# Editing a minibinder against a bacterial 2'-5' RNA ligase family protein

The target was a bacterial 2'-5' RNA ligase family protein.

Target sequence: MIEPFSVWLIPERDSRRQCRQIINKLARKLQFPVYEPHCTLYGRLKCDPYEIEPLISHIATKHAEFSTKVKRIKTGNSKWKCLYFSLRINDRMKSMFSICKDNLLSYRRYAFDPHLSLAYGNYESDELLHYAERIPIPEKLNFSAISLVRTGETVDDWEVLVHRHFGAI

Starting binder: MSESEREFLIGAIVGAAPGRLSPEAQELARRLRAEAGELVSPAFISVAHLFAFKNSRRYREMSDEELLAAARRLVRSPEFQEAVRRY

This is the structural model for those sequences.
């Protein structure tokens, strides 16, 4: 069976550390597997990842590092999107998503709602709101790279296959 | 750098996934890509990656010699040149 792969926007070092601290703390309290902070640009493609690798390089070469504002913390009903930073979409993110959509639509349709998940799992709304009230909200997050990642059902098996800094040749 | 090394670099940029090369070839490709960045525009390199994506299945099956020949035809093609111009 072909395992799914996802295209991730990767926070730069300081933003990544800040988000990782939050994720680690919540993982201890809520007992979910720790994962690296990311914003999914195009998710869960069933593909040969080596066919996609040059597209990742194309996007990385075409764009520079960027920042975007964090709109708010939100809760949700989905296992993979239950407590997250909602991110403002900007022209750079729109450009990158458009490239993905134009070239990956045959693999899968994807609706881009930029966010950074802070926890995974199924929890009661009141519990999530309790944690949401305690999490400091950064004004913005900075993104430095784009990755292609194996994102199967088991978080501990997730693996970065391709990683490219923006602006890299 | 020699014309042969330049042509290999163009082929590597256009079609090869770097992780499939030996460690020595990967290091050579990195150095030649840095030199190419001074010889060719970022638009050229970015468009080369896009066309490598569009042809990835074909290119992955090619020998190094076949890949270089395909890359030379691609970069000379009107389609590629227009894509670079419109970047």
């Amino acid at each position: 069976m072909i395992e799914p792969f996802s295209v991730w926007l990767i926070p730069e070092r300081d933003s990544r550390r800040q988000c990782r601290q939050i994720i680690n703390k919540l993982a201890r309290k809520l007992q979910f597997p720790v994962y690296e902070p990311h914003c999914t640009l195009y998710g869960r493609l069933k593909c040969d990842p080596y066919e996609i690798e040059p597209l990742i390089s194309h996007i990385a070469t075409k764009h520079a590092e960027f920042s975007t504002k964090v709109k708010r913390i939100k809760t949700g009903n989905s296992k993979w999107k239950c407590l997250y930073f909602s991110l403002r979409i900007n022209d750079r993110m729109k450009s990158m998503f458009s490239i993905c959509k134009d070239n990956l639509l045959s693999y899968r349709r994807y609706a881009f709602d930029p966010h950074l998940s802070l926890a995974y799992g199924n929890y009661e709304s009141d519990e999530l709101l309790h944690y949401a009230e305690r999490i400091p909200i950064p004004e913005k997050l900075n993104f430095s790279a784009i990755s292609l990642v194996r994102t199967g059902e088991t978080v501990d098996d997730w693996e970065v296959l391709v990683h490219r800094h923006f602006g890299a040749i | 750098m020699s014309e042969s090394e330049r042509e290999f670099l163009i082929g590597a940029i256009v079609g090869a996934a770097p992780g499939r090369l030996s460690p020595e070839a990967q290091e050579l490709a990195r150095r030649l890509r840095a030199e190419a960045g001074e010889l060719v525009s970022p638009a050229f390199i970015s468009v080369a990656h896009l066309f490598a994506f569009k042809n990835s299945r074909r290119y992955r099956e090619m020998s190094d010699e076949e890949l270089l020949a395909a890359a030379r035809r691609l970069v000379r093609s009107p389609e590629f040149q227009e894509a670079v111009r419109r970047y």

All structures were computer models of the two proteins together, so every outcome was predicted rather than measured.

## Round 1: F53→N

Binder F53, in the third helix, lay against target E51, I52, P54, L55 and N103. With asparagine there, the design ranked far worse than the starting binder, which remained the reference. The variant could not be placed reliably on the target, probably because a small polar amide could not replace the ring's broad packing surface.

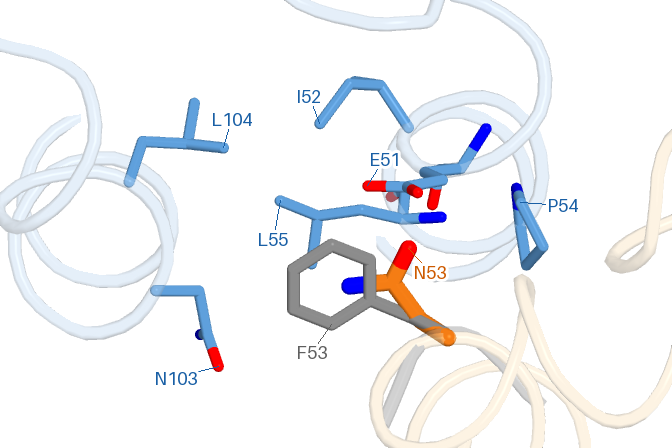
F53→N overlaid on the reference pose near target E51, P54, L55 and N103, with the old side chain gray, the new one orange and target residues blue. Only one of the repeated predictions is pictured each time, with dashes for its possible hydrogen bonds; some don't hold up in repeat predictions, and the text doesn't count them.

## Round 2: H49→Y

One helical turn earlier, binder H49 rested on target S57 and H58. Tyrosine was predicted to be tolerated, ranking about level with the reference, and was not kept. It touched the same residues, suggesting that either ring could fit, while binder R20 and R60 lost contact with target Y50.

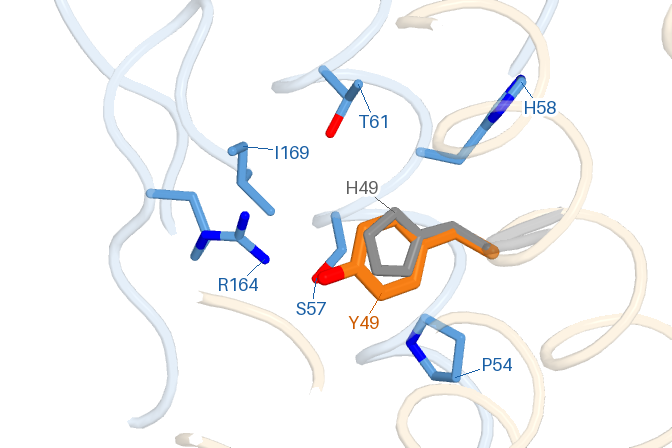
H49→Y beside target S57 and H58.

## Round 3: A52→V

Binder A52, also in the third helix, touched target P54. The valine variant ranked better and became the reference. V52 still met that proline, although binder R20 and R60 no longer touched target Y50. Two extra methyl groups may have filled the space against the nonpolar proline ring more completely.

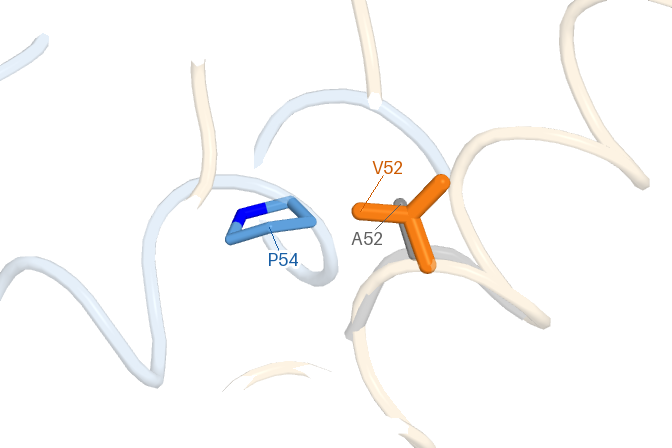
A52→V beside target P54.

## Round 4: V52→L

The new binder valine, lying against target P54, was enlarged to leucine. This design scored far below the reference, so valine stayed. L52 kept the proline contact and binder F53 additionally reached target L104, so the contacts did not explain the drop. A size limit was plausible, with room for valine but not the longer leucine.

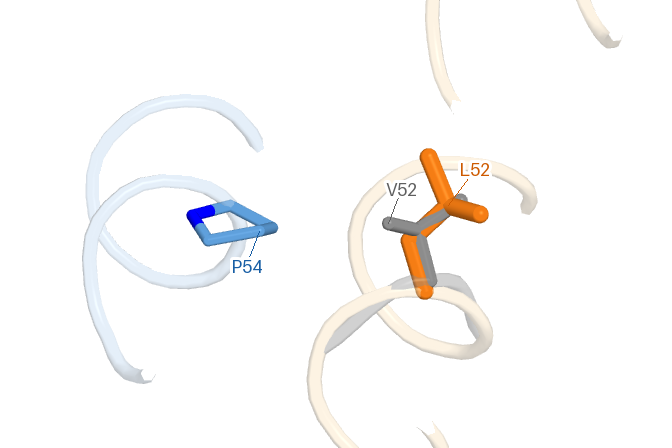
V52→L next to target P54.

## Round 5: A17→L, H49→Y and S56→V

Binder A17, in a loop, had no stable target contact, while H49 met target S57 and H58, and third-helix S56 only grazed target E51. Together the edits were predicted to be advantageous, and all entered the reference. L17 found no steady partner, Y49 added target P54 in this model, and V56 settled against target E51. Broader packing may have helped, but this round did not separate the contributions.

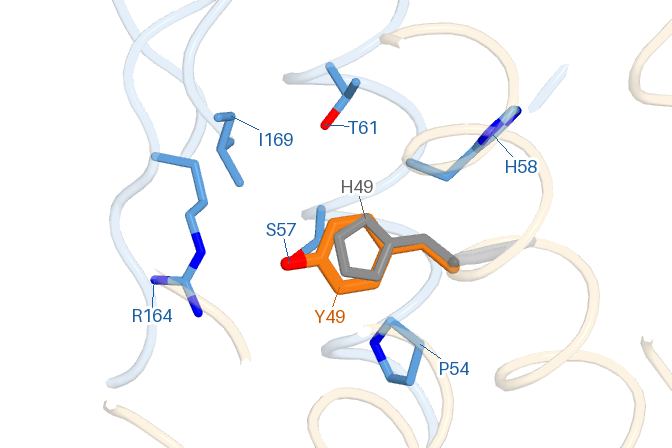
H49→Y with target P54, S57 and H58.

## Round 6: L50→Q and V56→L

In the binder's third helix, L50 leaned on target H58 and V56 on target E51. The double edit ranked far worse and was discarded. No dependable binding arrangement emerged. A polar glutamine could have spoiled the packing against the histidine ring, though the longer side chain at binder position 56 might also have interfered.

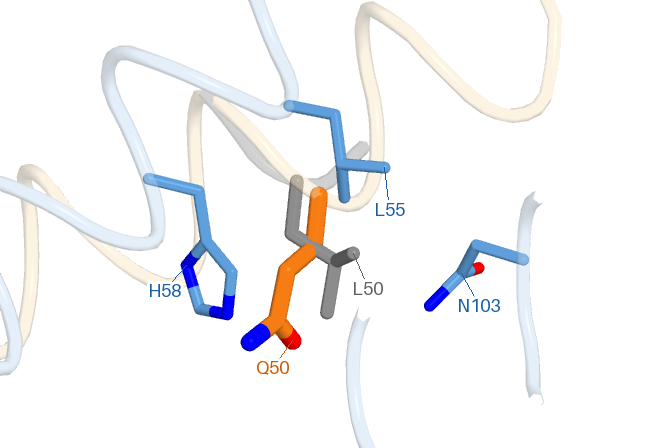
L50→Q overlaid on the reference pose near target L55, H58 and N103.

## Round 7: L21→G and Y87→H

Binder loop residue L21 made no lasting target contact, whereas the terminal Y87 touched target K62. The pair of edits scored above the reference and was carried forward. H87 still met that lysine, G21 had no steady partner, and F8 in the binder's first helix gained contact with target I169. A more flexible loop or a smaller terminal ring might have eased the fit; neither was tested alone.

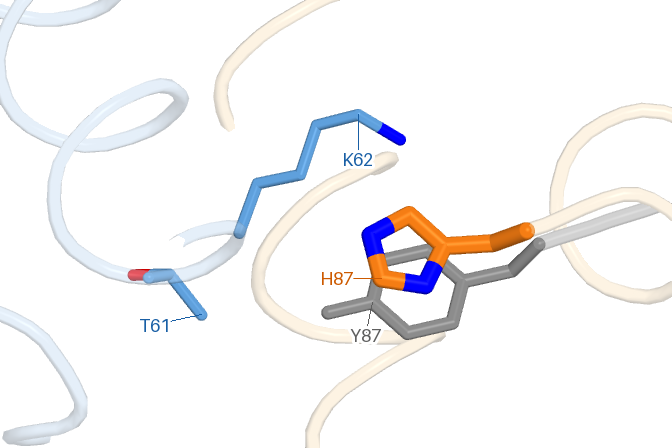
Y87→H near target T61 and K62.

## Round 8: Y49→R

In the reference, binder Y49 covered target S57 and H58. Arginine was predicted to be severely damaging and was not adopted. It kept both contacts and hydrogen-bonded to target T61, but binder I45 lost its packing on that threonine and binder F8 parted from target I169. The new bond apparently could not make up for losing the ring and the nearby packing.

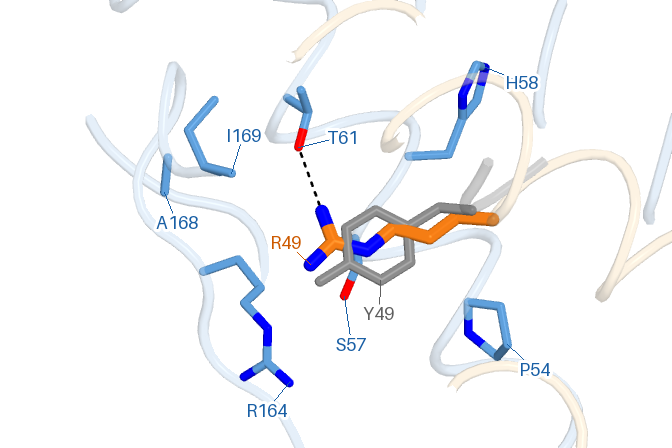
Y49→R among target S57, H58, T61 and I169.

## Round 9: Y49→F and F51→Y

Binder Y49, on target S57 and H58, lost its hydroxyl, while its helix neighbor F51, without a stable target contact, gained one. The result ranked worse, leaving the reference unchanged. F49 additionally touched target P54 and T61, and Y51 found no partner. Binder F8 lost target I169, and binder R33 approached the similarly positive target R164. These indirect changes may have outweighed the added packing, but could not be assigned to either edit.

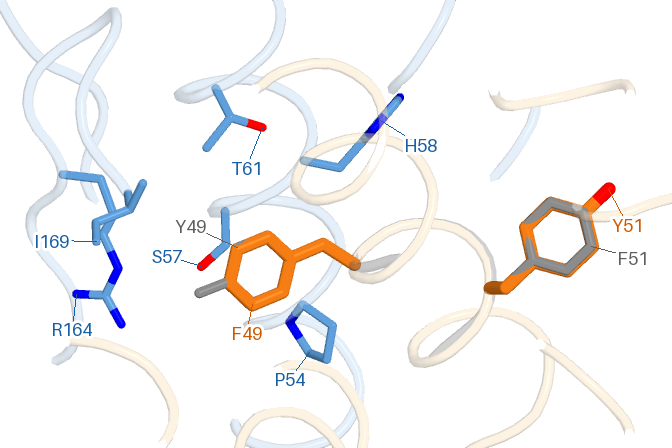
Y49→F and F51→Y with target P54, S57, H58 and T61.

## Round 10: V56→I

Binder V56 sat against target E51. Isoleucine was predicted to be harmless but offered no clear gain, so valine was retained. I56 touched the same glutamate, suggesting that the two β-branched side chains served equally well and the extra carbon added little.

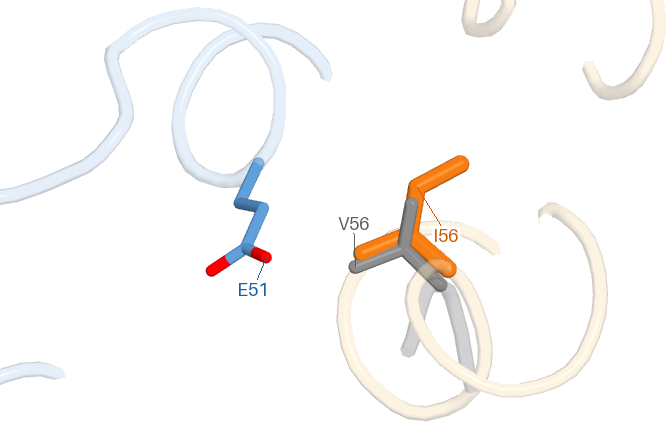
V56→I beside target E51.

## Round 11: P23→D, V56→R and E61→G

Of these binder residues, only V56 had a steady partner, target E51; P23 lay in the second helix and E61 in the third. The combination scored below the reference and was dropped. R56 packed against target E51, formed a salt bridge with it, and hydrogen-bonded to its backbone and to target Y107. However, binder R57 lost its packing on that glutamate. The adjacent arginines may have competed, or glycine may have loosened the helix.

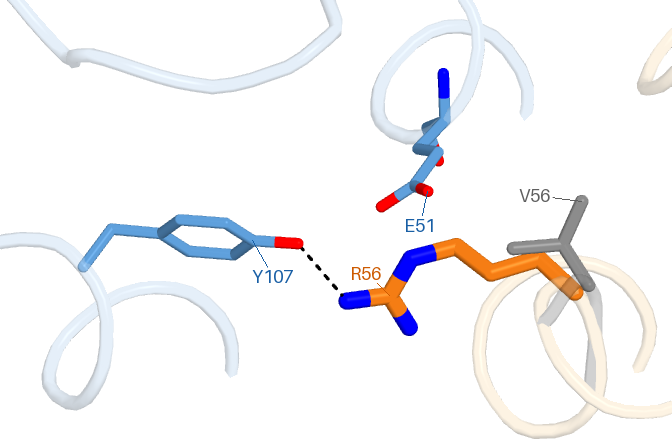
V56→R near target E51 and Y107.

## Round 12: Y49→H

Binder Y49, against target S57 and H58, was returned to the original histidine. The reversal was predicted to be harmful, and tyrosine stayed. H49 had the same partners, so contacts alone offered no explanation. Since the exchange had been neutral in round 2, the larger ring's benefit probably depended on edits adopted since then.

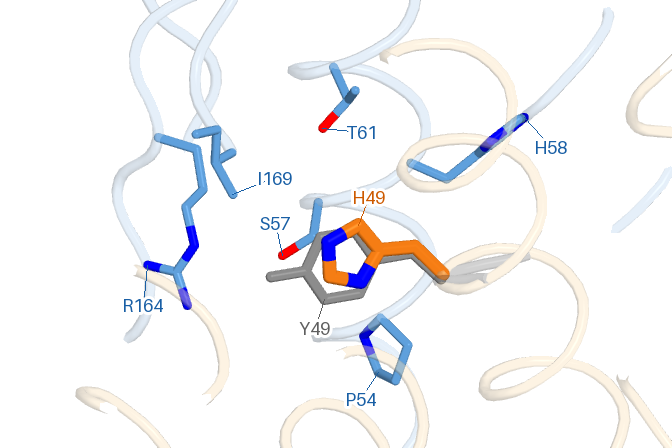
Y49→H next to target S57 and H58.

## Round 13: V47→E, Y49→Q and L50→E

These third-helix binder residues clustered at target H58: V47 brushed it, L50 rested on it, and Y49 spanned it and target S57. The variant ranked far worse and was set aside. Modeling gave no trustworthy placement. Exchanging nonpolar and aromatic groups for an amide and two acids likely removed a packing surface and made the patch costly to bury.

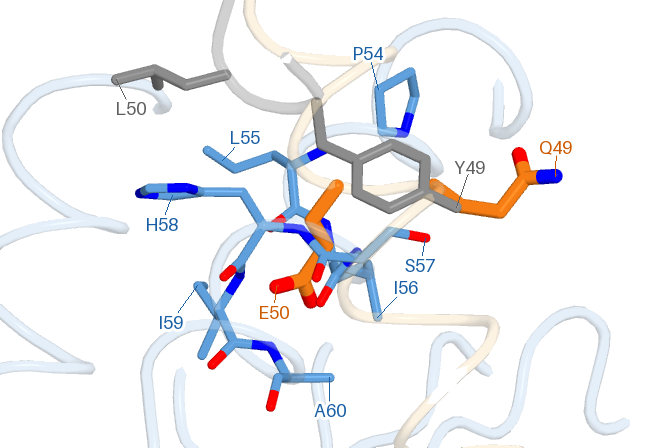
Y49→Q and L50→E overlaid on the reference pose near target L55, S57 and H58.

## Round 14: Y49→W and K54→Y

Binder Y49 contacted target S57 and H58, while binder K54, further along the helix, now only skimmed target N103. The edits were predicted to be highly damaging together, and neither was kept. The binder's position became uncertain. One or both bulky rings may have crowded the facing helices.

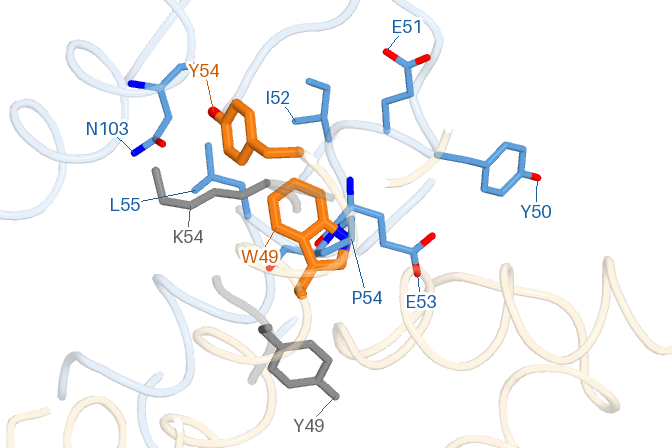
Y49→W and K54→Y overlaid on the reference pose near target P54, L55 and N103.

## Round 15: L50→I

Binder L50, which lay against target H58, was exchanged for its isomer. The design scored far below the reference, and leucine remained. I50 still touched the histidine, leaving no lost contact to account for the fall. Branching closer to the backbone may have fitted poorly, implying that shape mattered as well as hydrophobicity.

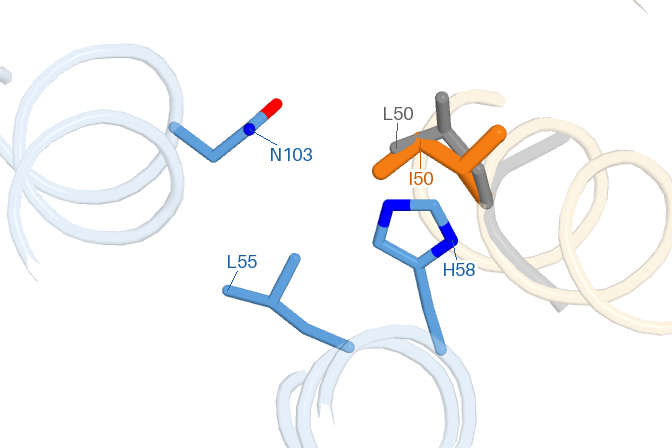
L50→I with target L55, H58 and N103.

## Round 16: F53→Y, V56→Y and R57→K

Binder F53 covered the patch around target P54 and N103, and binder V56 and R57 both lay against target E51. R57 also salt-bridged that glutamate and hydrogen-bonded to target Y107. The set was predicted to be tolerated, with essentially no change in rank, and was not carried forward.

Y53 preserved the packing and hydrogen-bonded to the backbone of target N103. Y56 touched target Y50 and E51 and hydrogen-bonded to target D48. K57 kept only its packing, and binder R60 also lost its salt bridge to target E51. The gains and losses plausibly cancelled.

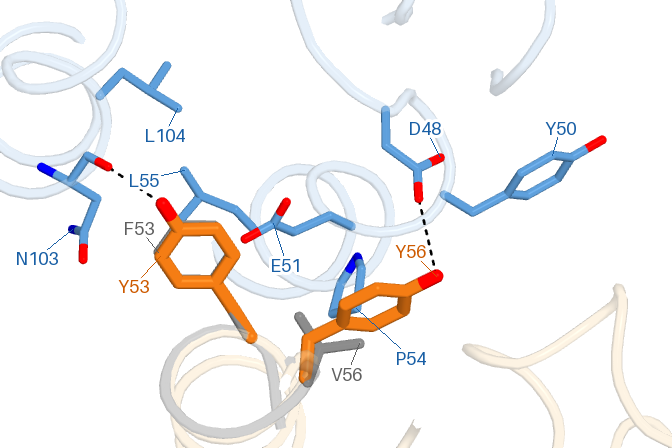
F53→Y and V56→Y among target D48, Y50, E51 and N103.

## Round 17: I45→Q, R57→S and R60→Y

Along the binder's third helix, I45 touched target T61 and I169, R57 engaged target E51 and Y107, and R60 salt-bridged target D48 and E51. The variant ranked far worse and was rejected. Q45 only grazed target T61, S57 and Y60 had no steady partners, and binder F8 lost target I169. Lost charge pairing, lost nonpolar packing or both probably caused the decline.

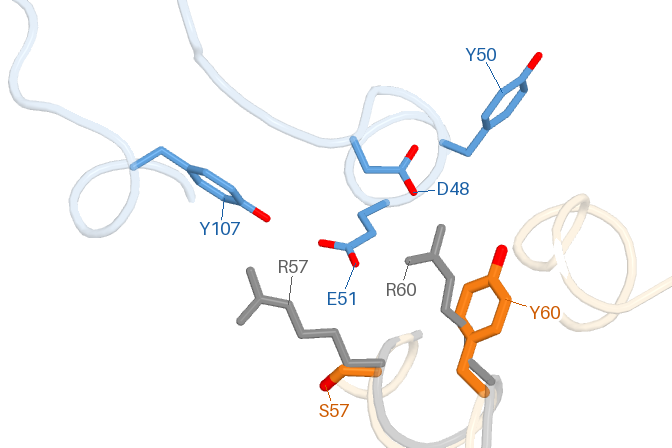
R60→Y and R57→S near target D48, Y50, E51 and Y107.

## The final design and what the target favored

The best design came from round 7 and ranked far better than the start, with a confidently predicted interface. It carried A17→L, L21→G, H49→Y, A52→V, S56→V and Y87→H.

Final binder: MSESEREFLIGAIVGALPGRGSPEAQELARRLRAEAGELVSPAFISVAYLFVFKNVRRYREMSDEELLAAARRLVRSPEFQEAVRRH

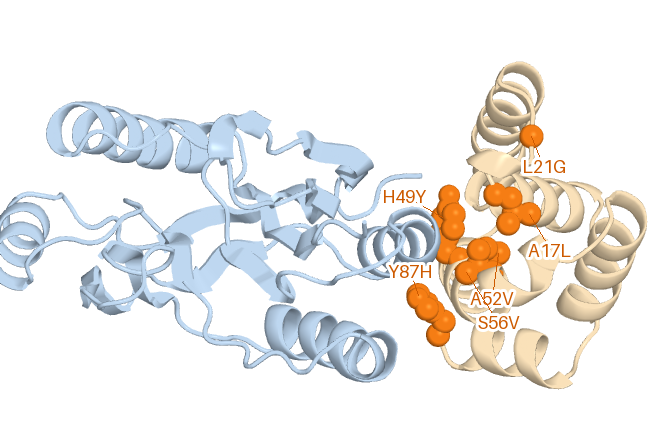
The final complex, with the target pale blue, the binder pale orange and side chains that differ from the start as orange spheres.

The predictions favored a binder whose third helix fitted closely along the target's helical stretch from Y50 to K62. At its center, they favored an aromatic ring at binder position 53, valine at 52 against target P54, and leucine at 50 against target H58. Tyrosine was preferred at binder position 49 in the later designs, and valine or isoleucine suited position 56.

At one end of the modeled interface, binder R57 and R60 supplied positive charge to target E51, with R60 also reaching target D48. At the other, nonpolar binder F8 and I45 met target I169, and binder S46 hydrogen-bonded to target H58. None of these binder positions was tested alone.

The predictions disfavored polar replacements in the central packing surface, leucine at binder position 52, isoleucine at 50, and added bulk at 49 and 54 together. New hydrogen bonds brought no predicted gain when established packing or salt bridges were lost alongside them.